Engineer: The target is an acetyltransferase domain protein from Rhodococcus. Where does our 66-residue minibinder sit on it?

Target: MLELRRTDGSDPEFRALAAALDGDLHSRYGNDQDAYTGFNELAADAVVVVAYEEGIAVGCGAFRPHDEHRVELKRMYVADTHRGRGIARAVLGALEEWARRAGFAGAVLETGVLQTEAMALYRRSGYEEVENFGPYIGMPLSVCFAKVL

Starting binder: SKEEELKALERHKKILEKSLKEKAELFEFYKKAGDEEKAKKAERAMRWYKNLLEVTDEEIEEVKAR

Modelled complex:
Amino acid sequence: MLELRRTDGSDPEFRALAAALDGDLHSRYGNDQDAYTGFNELAADAVVVVAYEEGIAVGCGAFRPHDEHRVELKRMYVADTHRGRGIARAVLGALEEWARRAGFAGAVLETGVLQTEAMALYRRSGYEEVENFGPYIGMPLSVCFAKVL
Amino acid sequence: SKEEELKALERHKKILEKSLKEKAELFEFYKKAGDEEKAKKAERAMRWYKNLLEVTDEEIEEVKAR
Repeated sequence: MLELRRTDGSDPEFRALAAALDGDLHSRYGNDQDAYTGFNELAADAVVVVAYEEGIAVGCGAFRPHDEHRVELKRMYVADTHRGRGIARAVLGALEEWARRAGFAGAVLETGVLQTEAMALYRRSGYEEVENFGPYIGMPLSVCFAKVL
Repeated sequence: SKEEELKALERHKKILEKSLKEKAELFEFYKKAGDEEKAKKAERAMRWYKNLLEVTDEEIEEVKAR
């Protein structure tokens, strides 16, 4: 049974999943990931969702404010042993609902060009590719998406 | 569990309250300095934290009611 829990950036289960995500990104992008590391750090006050299956933390995602009306989604990850079960979609839906309740009208995100599974998820979830924003402007390995909530 | 859920929400609430206080202090500082762009940015951040705190308080009450 999947359980979604609202938490924050200091949560040790979230931090462990974020480290696993960093490992996956490093294996795909190598040294190029080092240029993006500072852009992916989250403050402790970020809104975080961790997904648990049978008491084990298996997926996560987070958001922070991006601009007056939109959040930026960050740190979306599901453990490879639990992929293909709709966990990422469930985490994304929970984050969108929390953002909507907090008065945000939209969501943006960045992902890597080699993250084909993530891009497919976002497209299926109603996100559209947009021009790179903020620190991702001019970053060749980054692709950005947006959705009206 | 319910207790673990409430503990996480209360911890996040304290973090959000600290962030709101910091942005309120920045807003007053930039307003006194006449830096309208930075004051407006700080004010926008205050609105984000106030909204997040309201939603967090609502969720705390919803969890308690379960």

Analyst: The binder's first helix lies along the target's Arg5 to Asp11 and Ala44 to Val47. Its second reaches target Phe63 to Glu68 and Trp98 to Phe104. Every structure and binding outcome here is computed, not measured.

Engineer: Does p.Ile15Leu undermine what the starting binder does well?

Analyst: No, it is predicted to build on it, and becomes the parent sequence. Leucine packs against target Asp8, Ala44 and Asp45 just as isoleucine does, while binder Leu52 gains contact with target Ala102. Leucine's branching may suit the helix better.

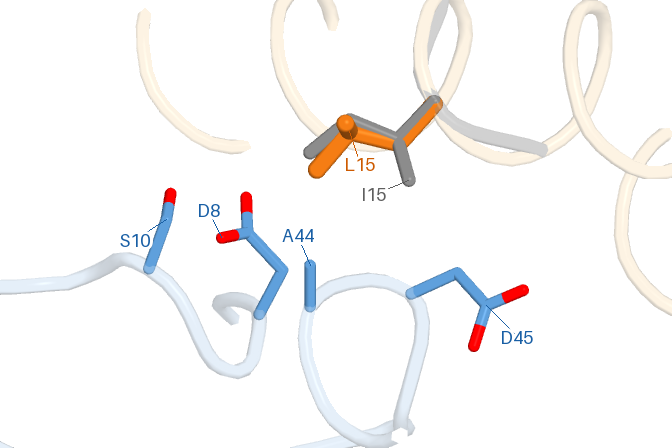
The p.Ile15Leu site by target Asp8, Ala44 and Asp45, with the old side chain gray, the new orange and target residues blue. Only one of the repeated predictions is pictured each time, with dashes for its possible hydrogen bonds; only those that persist from model to model count as bonds in the text.

Engineer: Do p.Leu9Tyr and p.His12Asn together weaken or strengthen the association?

Analyst: They weaken it greatly in the prediction, leaving no reliable pose. In the parent sequence, Leu9 rests on target Arg6, and His12 hydrogen-bonds to target Arg6 and the backbone of Thr7, Asp45 and Ala46. Asparagine may be too short for that network, but neither substitution is tested alone.

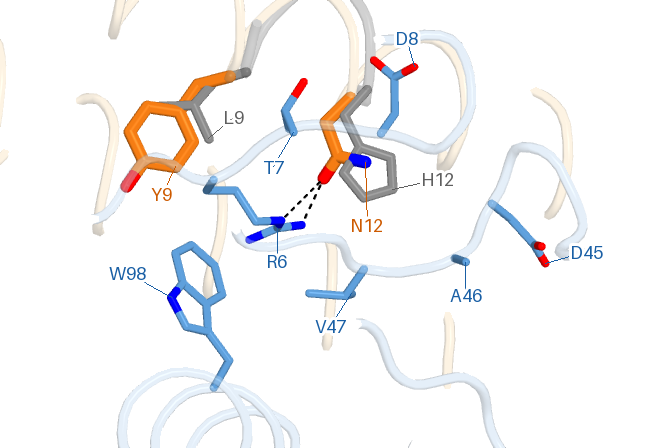
The p.Leu9Tyr and p.His12Asn sites near target Arg6, Thr7 and Asp45.

Engineer: Is p.Leu15Phe a downgrade from the parent sequence?

Analyst: Yes, a large predicted downgrade. The ring touches the same target residues, but binder Arg47 loses its salt bridge to target Glu68, and binder Leu52 leaves target Val47. The extra bulk may shift the whole binder.

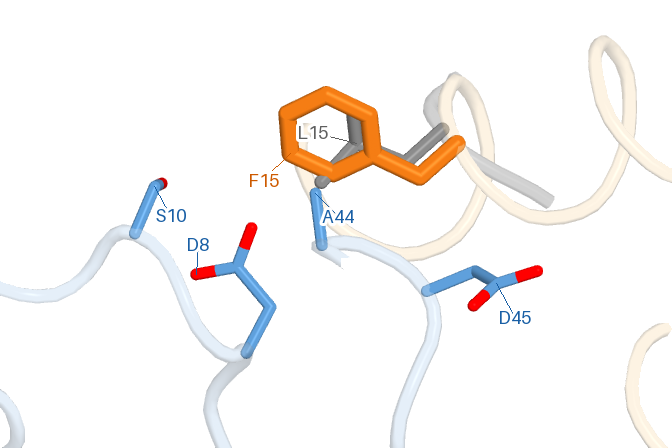
The p.Leu15Phe site by target Asp8, Ala44 and Asp45.

Engineer: Is p.Glu58Tyr beneficial for engaging the target?

Analyst: No, it is predicted to be detrimental. A salt bridge with target Arg101 gives way to packing, and binder Glu62 loses its bridge to that arginine too. A bulky ring may displace the arginine's polar partners.

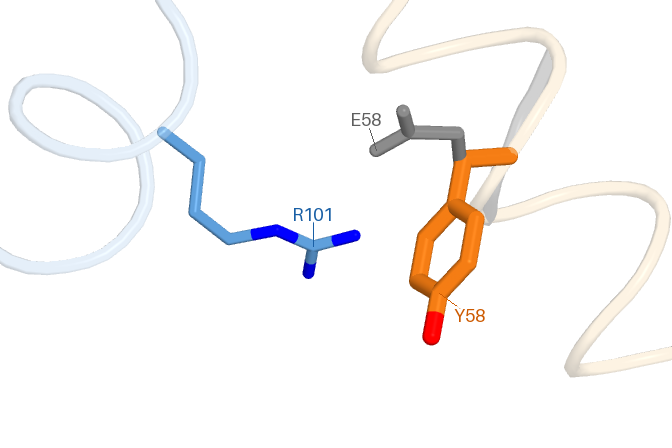
The p.Glu58Tyr site beside target Arg101.

Engineer: How does p.His12Arg rank against the parent sequence?

Analyst: Far below it in predicted binding, with no dependable placement. Histidine fits against target Asp8, Asp45 and Val47. Arginine's charge might seem suited to the aspartates, but its long chain probably cannot reproduce the compact ring's hydrogen bonds.

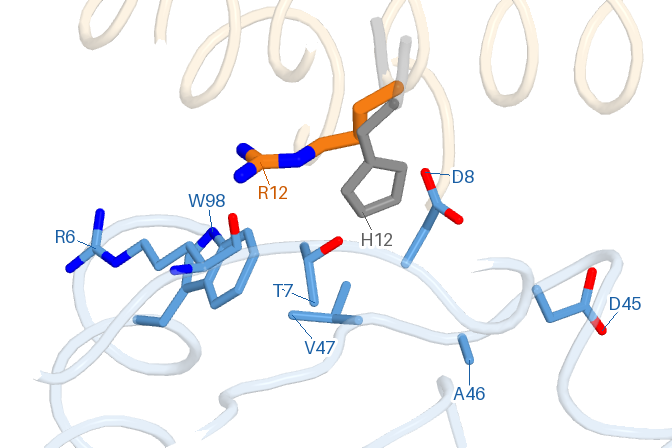
The p.His12Arg site among target Asp8, Asp45 and Val47.

Engineer: We are choosing designs to keep. Should p.Leu52Arg with p.Glu58Asp bind worse than the parent sequence?

Analyst: Yes, it is expected to bind far worse, and its position is uncertain. Leu52 normally covers target Val47, Phe63 and Ala102, a hydrophobic patch that would poorly accommodate a charge. Aspartate also shortens the reach toward target Arg101, so either substitution could contribute.

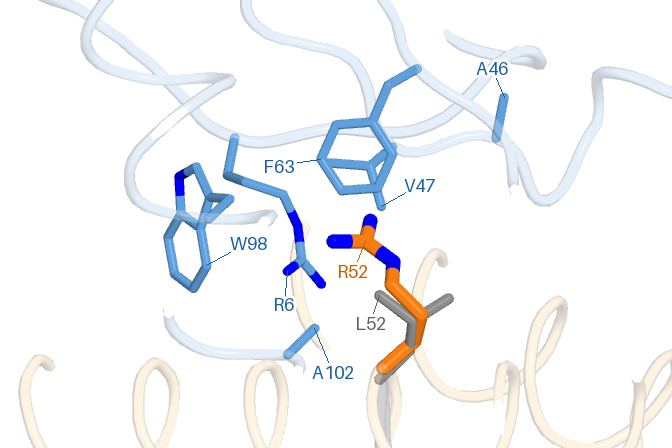
The p.Leu52Arg site near target Val47, Phe63 and Ala102, with the variant laid onto the parent sequence's pose.

Engineer: Does p.Arg11Gln with p.Arg44Lys undermine the parent sequence?

Analyst: Yes, severely, by prediction. Binder Arg11 forms salt bridges with target Asp8 and Asp11 and hydrogen bonds with Thr7 and Ser10, whereas glutamine only grazes Asp8. Binder Lys44 adds a bridge to target Glu68. The lost arginine network is the likelier cause, though it is not isolated.

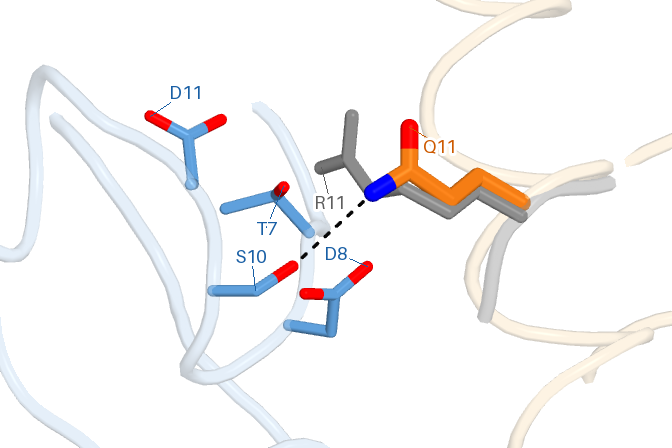
The p.Arg11Gln site by target Thr7, Asp8, Ser10 and Asp11.

Engineer: Does p.Asn51Tyr weaken or strengthen the association?

Analyst: It sharply weakens the modelled association. Asparagine hydrogen-bonds to the backbone of target Ala102. Tyrosine hardly reaches that residue, and binder Leu52 loses contact with it as well. A small amide seems to fit better here.

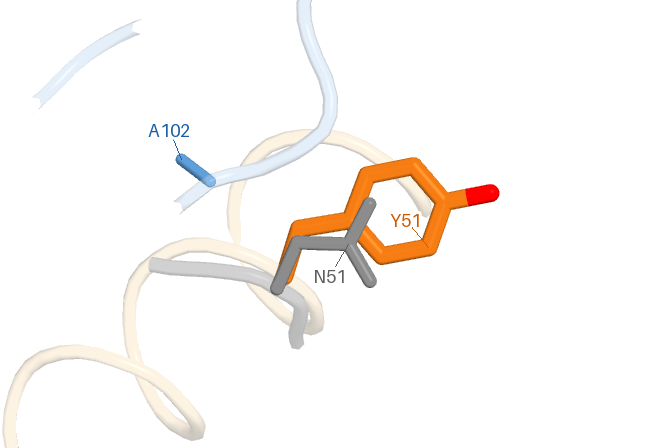
The p.Asn51Tyr site beside target Ala102.

Engineer: Should we consider p.Glu4Tyr a downgrade?

Analyst: Yes, a predicted downgrade. Tyrosine lies against target Arg5 in place of a salt bridge, and binder Leu52 slips off target Val47. It is unclear whether the lost charge or the added ring is responsible.

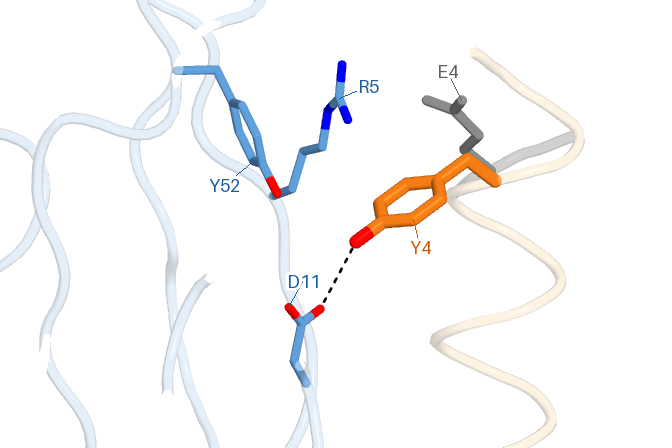
The p.Glu4Tyr site near target Arg5, Asp11 and Tyr52.

Engineer: Does p.Leu16Phe benefit engagement?

Analyst: No, it is predicted to be highly detrimental. Phenylalanine packs on target Asp45, which leucine only brushes. However, binder Arg11 loses its links to target Ser10 and Asp11, and binder His12 its hydrogen bond to target Arg6. The ring may push the first helix out of place.

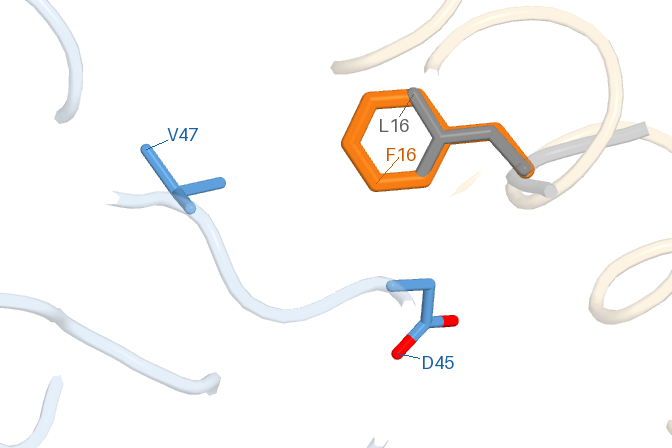
The p.Leu16Phe site near target Asp45 and Val47.

Engineer: Where does p.His12Lys rank?

Analyst: Far below the parent sequence in the prediction, without a trustworthy pose. Like arginine, lysine offers a flexible positive chain in place of a ring that packs and hydrogen-bonds to the target backbone. Shape appears to matter more here than charge.

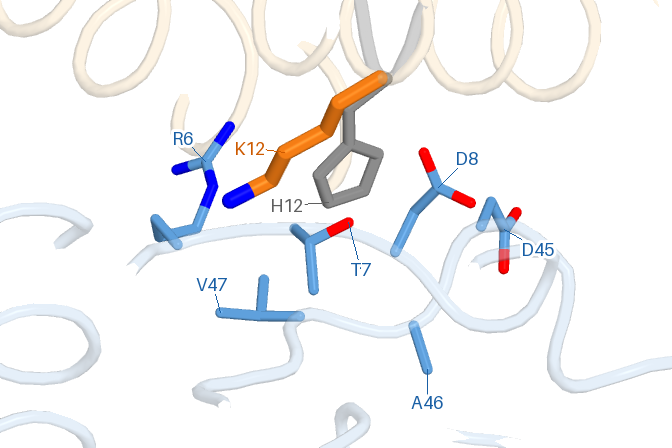
The p.His12Lys site near target Thr7, Asp8 and Asp45, with the variant laid onto the parent sequence's pose.

Engineer: Should p.Ser19Lys bind worse than the parent sequence?

Analyst: Yes, much worse, the prediction says. Serine hydrogen-bonds to target Asp45, while lysine packs against it without forming a salt bridge. Binder Thr56 also loses contact with target Arg6. The space probably suits a short donor.

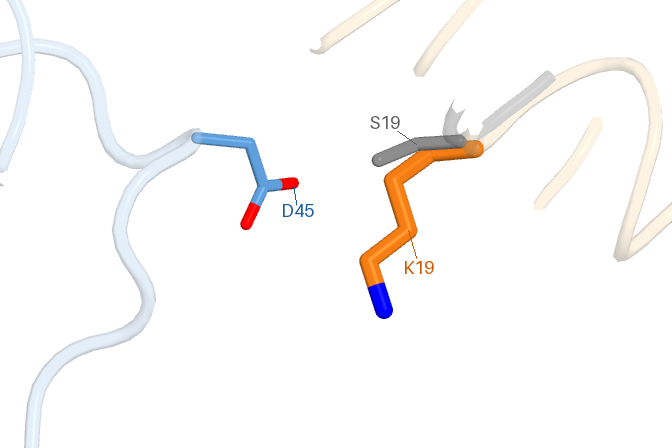
The p.Ser19Lys site beside target Asp45.

Engineer: Does p.Glu59Phe undermine what the parent sequence does well?

Analyst: No, it builds on it in predicted binding, and this design is the new parent sequence. Glutamate touches target Trp98 and forms a salt bridge with Arg101. Phenylalanine gives up the bridge but packs against both, plus target Arg6. Binder His12 gains contact with target Trp98 while losing its Arg6 hydrogen bond, and binder Leu52 and Val55 lose some packing. Covering the tryptophan and the arginines' hydrocarbon stems plausibly outweighs those losses.

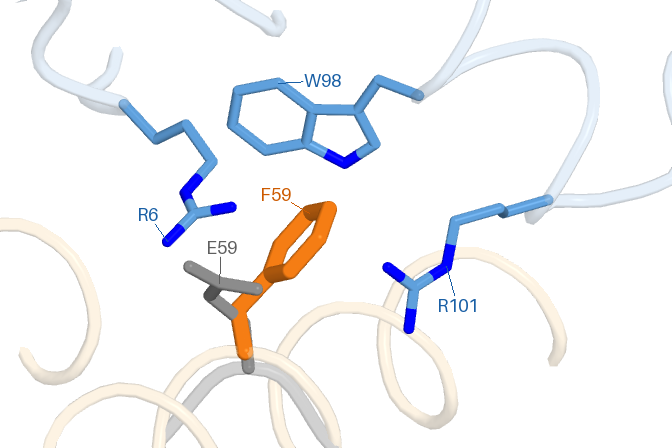
The p.Glu59Phe site among target Arg6, Trp98 and Arg101.

Engineer: Does p.Glu58Gln weaken or strengthen the association?

Analyst: Neither, by prediction, so Glu58 stays. Glutamine replaces the salt bridge to target Arg101 with a hydrogen bond. Set beside the tyrosine result, this suggests that a polar partner of this size suffices, charged or not.

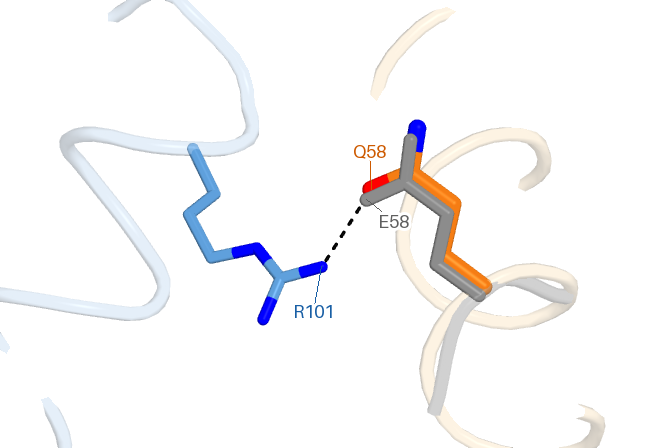
The p.Glu58Gln site beside target Arg101.

Engineer: Is p.Glu4Ile a downgrade?

Analyst: No, it is predicted to be a lateral move, and Glu4 stays. Isoleucine loses the salt bridge and scarcely touches target Arg5. That bridge therefore looks dispensable, and tyrosine's trouble may be its ring, although the parent sequences differ.

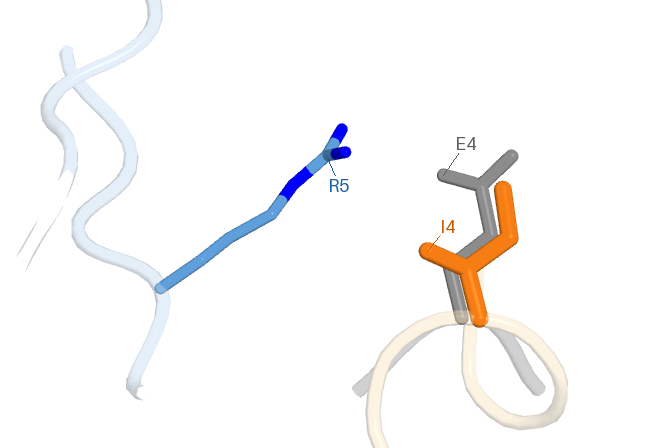
The p.Glu4Ile site beside target Arg5.

Engineer: Is p.Phe59Met beneficial?

Analyst: No, it is inconsequential for predicted binding, so Phe59 stays. Methionine packs against the same target Arg6, Trp98 and Arg101. A large hydrophobic side chain seems sufficient without being aromatic.

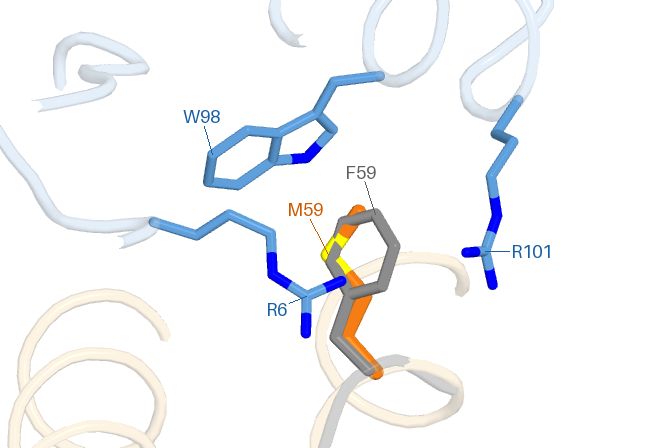
The p.Phe59Met site among target Arg6, Trp98 and Arg101.

Engineer: How does p.Glu5Asp with p.Arg44Ile rank against the parent sequence?

Analyst: Above it in predicted binding, and both substitutions carry forward. Binder Glu5 sits near the like charge of target Glu3, whereas aspartate forms a salt bridge with target Arg5. Binder Ile44 packs on target Glu68 as arginine does, and binder Leu52 regains target Val47. Trading repulsion for attraction is a plausible explanation, but neither substitution can take the credit alone.

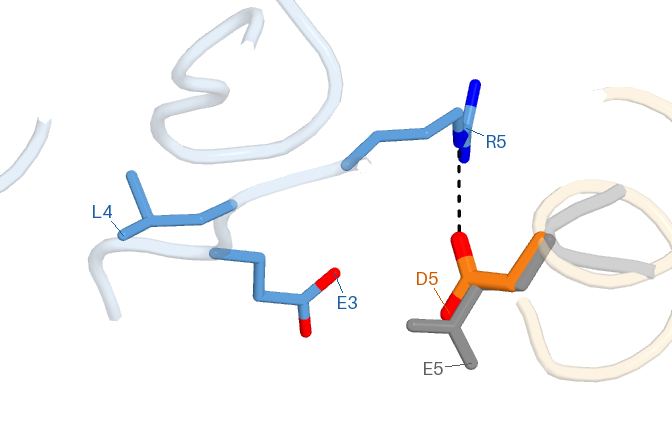
The p.Glu5Asp site near target Glu3, Leu4 and Arg5.

Engineer: Which design is best overall?

Analyst: That last one, carrying p.Glu5Asp, p.Ile15Leu, p.Arg44Ile and p.Glu59Phe. It is predicted to bind far better than the starting binder, with a confidently modelled interface.

Final binder: SKEEDLKALERHKKLLEKSLKEKAELFEFYKKAGDEEKAKKAEIAMRWYKNLLEVTDEFIEEVKAR

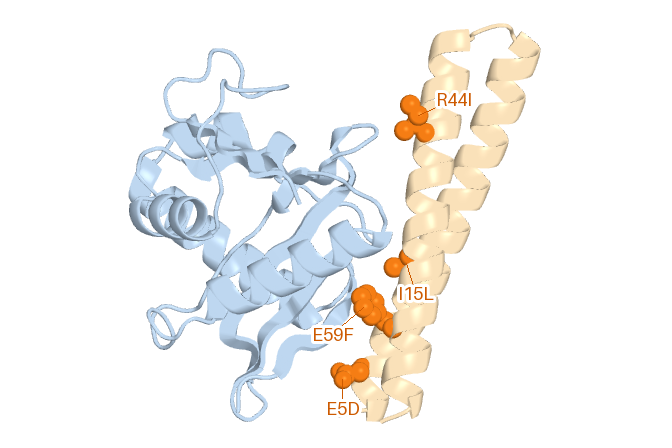
The whole final complex, with the target pale blue, the binder pale orange and side chains that differ from the start as orange spheres.

Engineer: What does this target want from a binder?

Analyst: On the binder's first helix, the predictions favor His12 against the target backbone, Leu15 beside it and a small hydrogen-bonding Ser19 at target Asp45. They probably also favor Arg11 facing the target's Asp8 and Asp11, and Asp5 near its Arg5, though both are judged from paired substitutions.

On the second helix, they favor Asn51 at the backbone of target Ala102, glutamate or glutamine at 58 for target Arg101, and phenylalanine or methionine at 59 over target Trp98. Binder Leu52 on the hydrophobic patch looks worth keeping, as does binder Trp48, which packs against target Pro65 and Phe104 but is never varied.

They disfavor replacing binder His12, putting lysine at 19, and placing aromatic rings at binder positions 4, 15, 16, 51 and 58.